# Nanobody mutations against a DUF3303 domain-containing protein

The target was a DUF3303 domain-containing protein from Burkholderiaceae.

Target sequence: MTKLWMLNIQGPDDVVAAPSKEDADKVASAFNAYWSAYLAKQRAQSVADGRNPDHWPTVTAVVIEWDGSASEHAESVAKYWPEYAEYLKFDAARTGASS

Starting nanobody, numbered sequentially: QVQLVESGGGMVQPGGSLRLSCAASGFDFSNYWMSWVRRAPGKGPEWVSYIWSKSGYTLYADSVKGRFTISRDNAKNTLYLQMNSLKPEDTALYYCARSLPGLDGFAYWGQGTQVTVSS

Folding the sequences together gives this model.
Amino acid sequence: MTKLWMLNIQGPDDVVAAPSKEDADKVASAFNAYWSAYLAKQRAQSVADGRNPDHWPTVTAVVIEWDGSASEHAESVAKYWPEYAEYLKFDAARTGASS
Amino acid sequence: QVQLVESGGGMVQPGGSLRLSCAASGFDFSNYWMSWVRRAPGKGPEWVSYIWSKSGYTLYADSVKGRFTISRDNAKNTLYLQMNSLKPEDTALYYCARSLPGLDGFAYWGQGTQVTVSS
Repeated sequence: MTKLWMLNIQGPDDVVAAPSKEDADKVASAFNAYWSAYLAKQRAQSVADGRNPDHWPTVTAVVIEWDGSASEHAESVAKYWPEYAEYLKFDAARTGASS
Repeated sequence: QVQLVESGGGMVQPGGSLRLSCAASGFDFSNYWMSWVRRAPGKGPEWVSYIWSKSGYTLYADSVKGRFTISRDNAKNTLYLQMNSLKPEDTALYYCARSLPGLDGFAYWGQGTQVTVSS
């Protein structure tokens, strides 16, 4: 009955189970803010250096419903979610600066 | 407590090769992406390469693409950087980092290992 959620990391093609939809939404927002800004800076530097900016990928987290078992979901949360949750450490500074 | 210890630096002539290692402890290494960062004399930090935790997807700075290869051995909690076709401009202190590339607040990095490329 309770829906399970994950992040689909487009570019690297990773999937990471999330503890809740709320957590997935928050982390996806922070993840996307970081990676879009970082990669835009790298592309601009490549242009400034006379190099092809297009080799830099787009990296985007998308929140989607989990399509595996609940036990696989729990395993993925335990193993991979702590790294993604760290994106929230930077979110407060950006959100405060942006609002 | 997170610790990262770099090794494998040294002096080498242009065109030479070195393999850097980073021993990680105090966290579940296999679950985190990792980076190599370098700081040349008188310059700020430059991200060299990074590798995703799950997929092993890799990215490289333009200046090293095709010459350097990042890899990891999760069983040994070790990150590697194979550096080939070294140039004098690769001279720098190389750091292993558990952090997002390009952020001022690196959460964790080591003391670095010196690479010097000179004829």

All structures and binding effects described here were computed rather than measured.

1. The model said Ser55Arg greatly weakened the interface. In the binder's CDR2, Ser55 had hydrogen-bonded to target Asp14 through both backbone and side chain. The variant could not be placed reliably, suggesting that arginine was too long for this site despite its complementary charge.

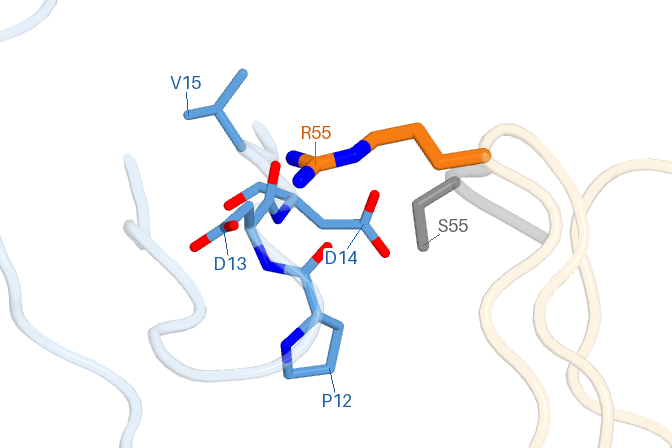
Ser55Arg laid onto the earlier pose near target Pro12 to Val15, with the old side chain gray, the new one orange and the target's residues blue. Only one of the repeated predictions is pictured each time, with dashes for its possible hydrogen bonds; a bond that most other predictions lack is treated as absent in the text.

2. The Pro101Met variant was predicted to bind far less strongly than the current lead, still the starting design. In CDR3, Pro101 had rested against target Trp35 and Tyr38, its backbone hydrogen-bonded to target Tyr34. No dependable pose emerged with methionine, perhaps because the loop relied on proline's rigid ring.

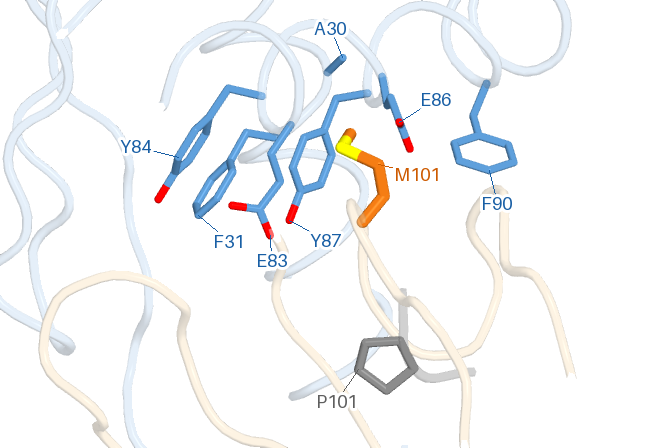
Pro101Met laid onto the earlier pose, with target Phe31, Tyr87 and Phe90.

3. Against the current lead, Asn31Ala won on predicted affinity and was carried forward. This CDR1 position gave up a hydrogen bond to the backbone of target Lys79 but still touched that residue. The lysine gained a salt bridge with binder Asp28 and a hydrogen bond with binder Ser30, so the smaller alanine probably let its neighbours engage.

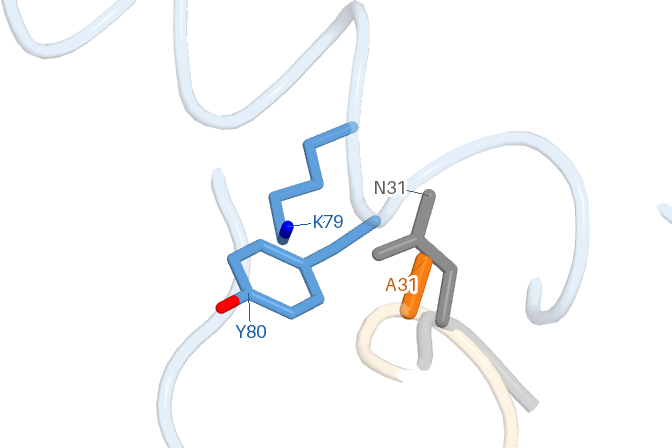
Asn31Ala beside target Lys79 and Tyr80.

4. The model said Leu100Tyr left the interface about as strong, and leucine was retained. In CDR3, Leu100 had lain against target Tyr34, Tyr87 and Phe90. Tyrosine lost the first of these contacts and added hydrogen bonds to target Glu83 and Glu86. The cost of pulling polar groups out of water may have cancelled that gain.

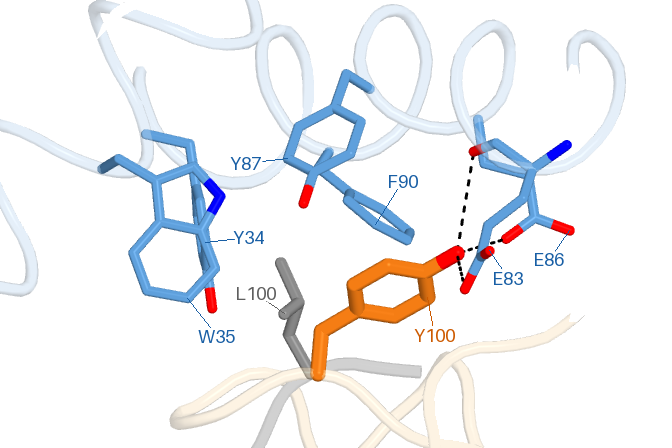
Leu100Tyr among target Tyr34, Glu83, Glu86, Tyr87 and Phe90.

5. The Gly102Pro variant was expected to bind less strongly than the current lead. This CDR3 glycine had made no lasting contact, and proline only grazed target Tyr34 and Phe90, while binder Tyr57 lost contact with target Pro57. Proline may have restricted the backbone for little return.

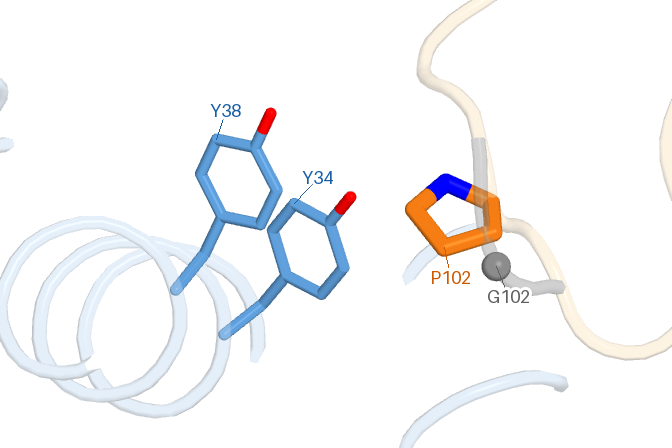
Gly102Pro near target Tyr34 and Tyr38.

6. Against the current lead, Ser53Asp/Ser55Gly lost heavily on predicted affinity. Binder Ser53 had brushed target Tyr80 and Glu83, while binder Ser55 had hydrogen-bonded to target Asp14 and the backbone of target Pro12. The variant had no trustworthy pose. Repulsion from Glu83 and loss of the Ser55 hydroxyl were both plausible causes, but could not be separated.

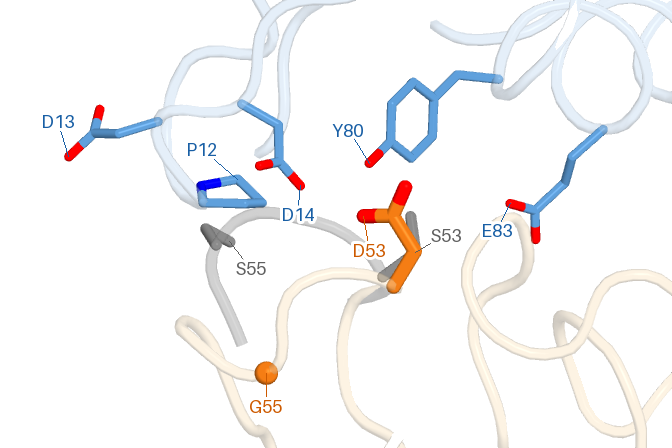
Ser53Asp/Ser55Gly laid onto the earlier pose, with target Pro12, Asp14, Tyr80 and Glu83.

7. The model said Trp52Ile/Ser99Tyr severely weakened the interface. In CDR2, Trp52 had pressed against target Pro12, Asp14 and Trp35, whereas Ser99 in CDR3 had no stable partner. The variant's placement was uncertain. Either losing the broad indole ring or adding bulk to CDR3 could have been responsible.

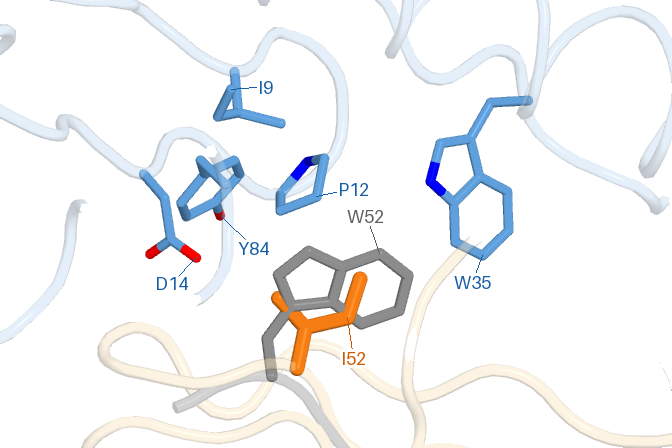
Trp52Ile among target Ile9, Pro12, Asp14 and Trp35.

8. The Trp33Arg/Leu103Glu variant was predicted to bind more strongly than the current lead, and replaced it. In CDR1, Trp33 had contacted target Phe31, Glu83, Tyr84 and Tyr87. Arginine traded that packing for a salt bridge with Glu83 and kept the backbone hydrogen bond to it. In CDR3, Glu103 gave up leucine's contacts with target Tyr34 and Phe90. The new charge pair may have helped, but neither mutation was tested alone.

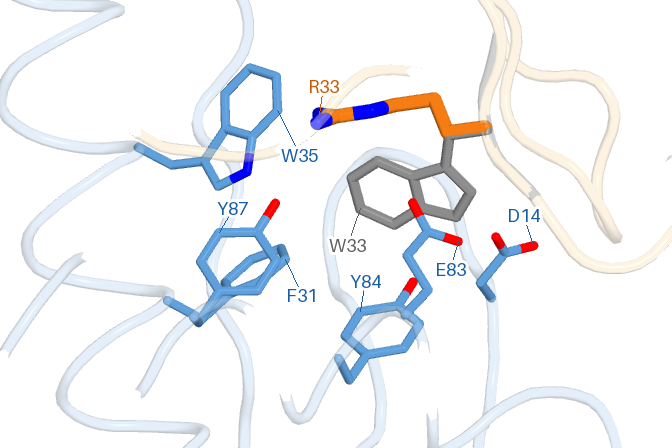
Trp33Arg among target Phe31, Glu83, Tyr84 and Tyr87.

9. Against the current lead, Asp28Val/Gly102Phe lost by a wide margin on computed affinity. Binder Asp28's salt bridge with target Lys79 gave way to a faint touch from valine. Binder Phe102 settled against target Phe90, while binder Trp47 parted from target Trp56. The missing charge, the added bulk or both may have done the damage.

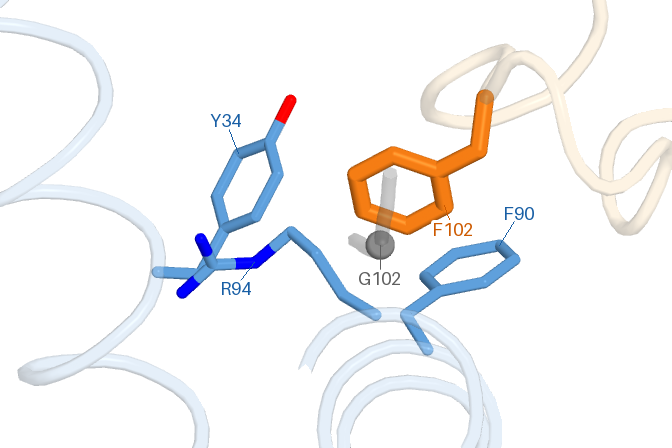
Gly102Phe near target Tyr34, Phe90 and Arg94, with the old binder laid onto the new pose.

10. The model said Ala31Val greatly weakened the interface. Valine reached target Tyr80 as well as Lys79, but binder Asp28 and Ser30 lost their bonds to that lysine, and binder Lys65 left target His55. Those lysine bonds had also been absent with asparagine, suggesting that position 31 needed to stay small.

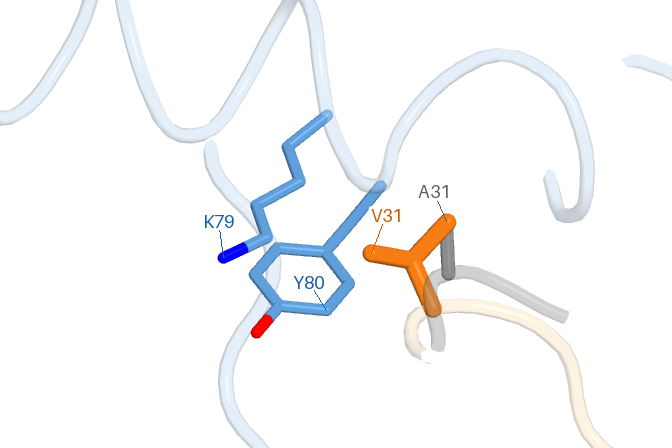
Ala31Val beside target Lys79 and Tyr80.

11. The Asp28Phe variant was predicted to bind far less strongly than the current lead. It removed the carboxylate that had paired with target Lys79, and no reliable complex was obtained. This single mutation supported a role for the salt bridge, although phenylalanine's bulk could also have mattered.

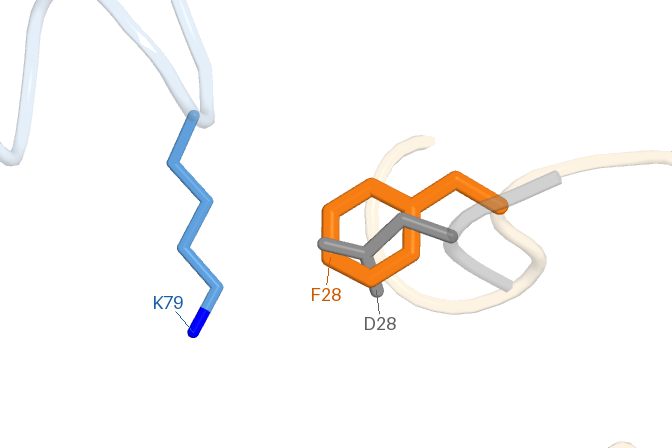
Asp28Phe beside target Lys79.

12. Against the current lead, Asp28Thr/Lys54Asn lost heavily on predicted affinity. Binder Thr28 no longer held target Lys79. In CDR2, Asn54 kept lysine's contact with target Tyr80 and added a hydrogen bond to the backbone of target Val15, while binder Arg98 gained a salt bridge with target Glu86. The outcome fitted the other Asp28 replacements, though Asn54 could not be cleared of blame.

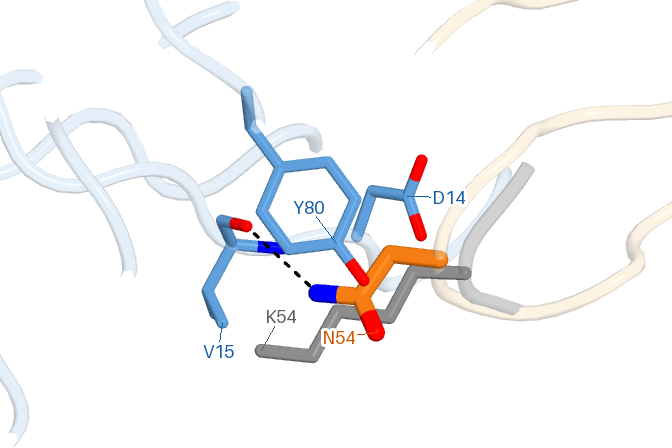
Lys54Asn near target Asp14, Val15 and Tyr80.

13. The model said Arg33Ser/Pro101Leu strengthened the interface, and the variant became the current lead. Binder Ser33 replaced the salt bridge to target Glu83 with a hydrogen bond and kept the backbone bond. Binder Ser99 also bonded to Glu83, and binder Arg98 paired with target Glu86. In the preceding lead, Pro101 had lain against target Tyr34, Glu86, Tyr87 and Phe90, whereas leucine only skimmed target Tyr34 and Tyr38. The polar gains may have outweighed the lost packing, but this comparison alone could not assign credit.

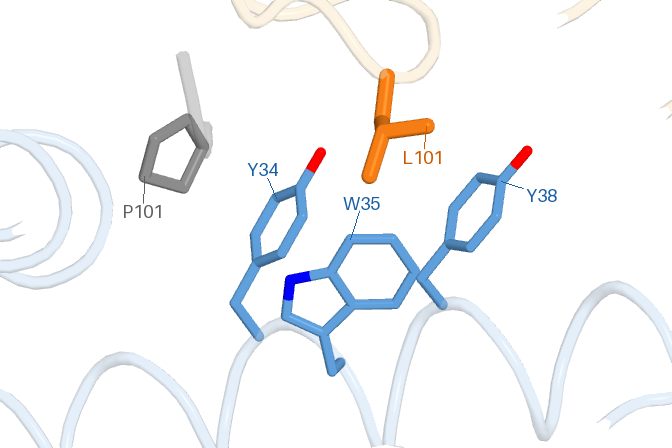
Pro101Leu near target Tyr34, Trp35 and Tyr38, with the old binder laid onto the new pose.

14. The Leu59Tyr variant was expected to bind less strongly than the current lead. In CDR2, Leu59 had touched target Trp35 and Pro57, and tyrosine exchanged Trp35 for target Pro12. Contacts appeared elsewhere, but binder Tyr57, Lys65 and Phe106 lost interactions with target Pro57, His55 and Phe90, respectively. The larger ring probably shifted the overall fit.

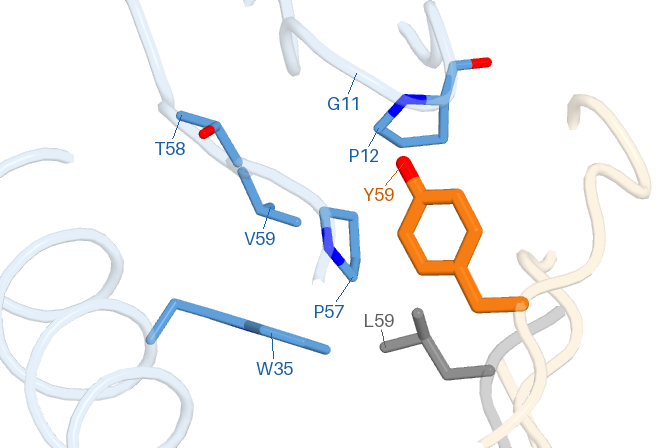
Leu59Tyr among target Pro12, Trp35 and Pro57.

15. Against the current lead, Ser33Ile lost on predicted affinity. Isoleucine preserved the backbone hydrogen bond to target Glu83 but replaced the hydroxyl's bond with nonpolar contact, probably a poorer match for a carboxylate. Packing also shifted elsewhere, with binder Trp47 leaving target Tyr38 and Trp56.

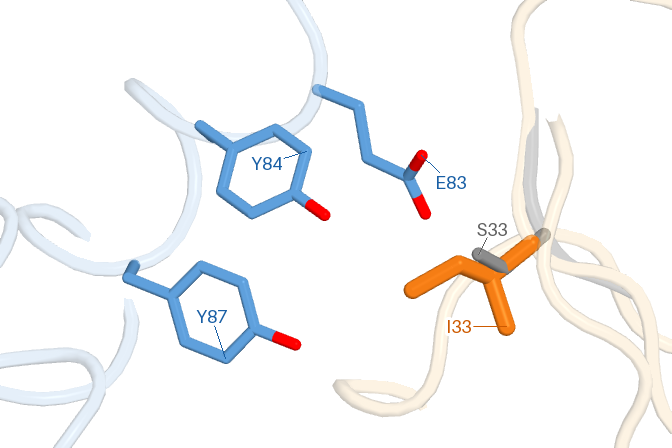
Ser33Ile beside target Glu83, Tyr84 and Tyr87.

16. The model said Asp104Thr left the interface about as strong, and aspartate was retained. In CDR3, Asp104 had hydrogen-bonded to target Tyr34 and leaned on target Phe90, while threonine merely brushed Phe90. Those contacts were either dispensable or perhaps offset by a new hydrogen bond from binder Lys54 to the backbone of target Val15.

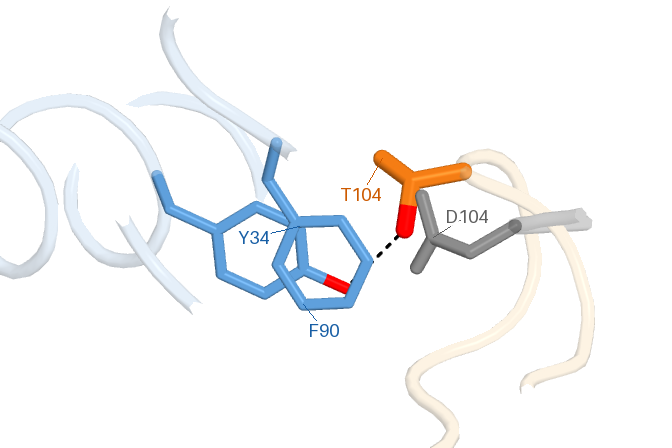
Asp104Thr near target Tyr34 and Phe90.

17. The Leu101Pro variant was predicted to bind more strongly than the current lead, and was kept. In place of leucine's glancing contacts, proline restored the backbone hydrogen bond to target Tyr34 and the packing against target Trp35 and Tyr38. Its advantage over both leucine and methionine suggested that the ring shaped the loop. The reversion also pointed to Arg33Ser as the source of the gain in variant 13.

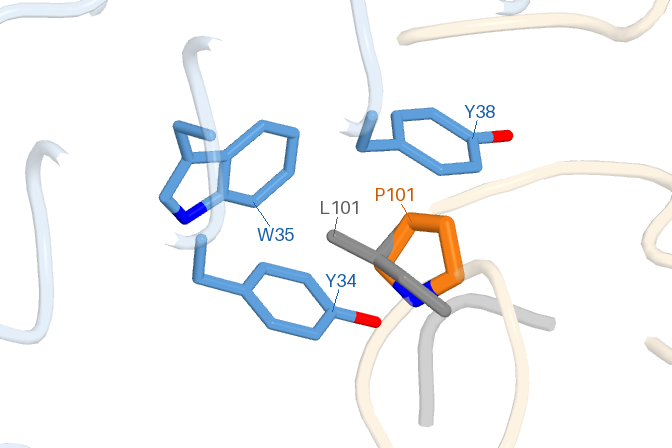
Leu101Pro beside target Tyr34, Trp35 and Tyr38.

Variant 17 was the best design overall, with far better predicted binding than the start and a confidently modelled interface. Its net mutations were Asn31Ala/Trp33Ser/Leu103Glu.

Final nanobody: QVQLVESGGGMVQPGGSLRLSCAASGFDFSAYSMSWVRRAPGKGPEWVSYIWSKSGYTLYADSVKGRFTISRDNAKNTLYLQMNSLKPEDTALYYCARSLPGEDGFAYWGQGTQVTVSS

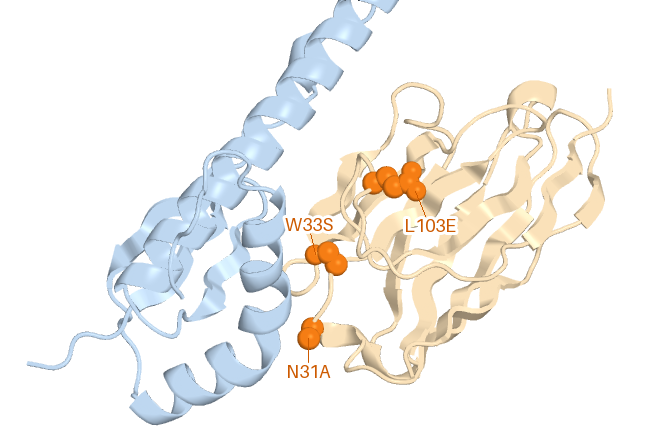
The final complex, with the target pale blue, the binder pale orange and the side chains that differ from the start as orange spheres.

In the binder's CDR1, the predictions favored a compact, mostly polar surface. Asp28 and Ser30 held target Lys79, a small alanine at 31 appeared to leave them room, and Ser33 offered a hydroxyl to target Glu83.

In CDR2, they favored a small hydrogen-bonding serine at 55 for target Asp14, and leucine over tyrosine at 59. Binder Trp52 covered the hydrophobic patch around target Pro12 and Trp35, although it was only replaced in a pair. In CDR3, they favored proline at 101 against target Tyr34, Trp35 and Tyr38, followed by a flexible glycine at 102. Binder position 100 accepted leucine or tyrosine and 104 accepted aspartate or threonine, while the contribution of Glu103 remained unresolved.

The predictions argued against removing the binder's charge at 28, enlarging 31 or 55, placing isoleucine at 33, or disturbing the proline and glycine at 101 and 102.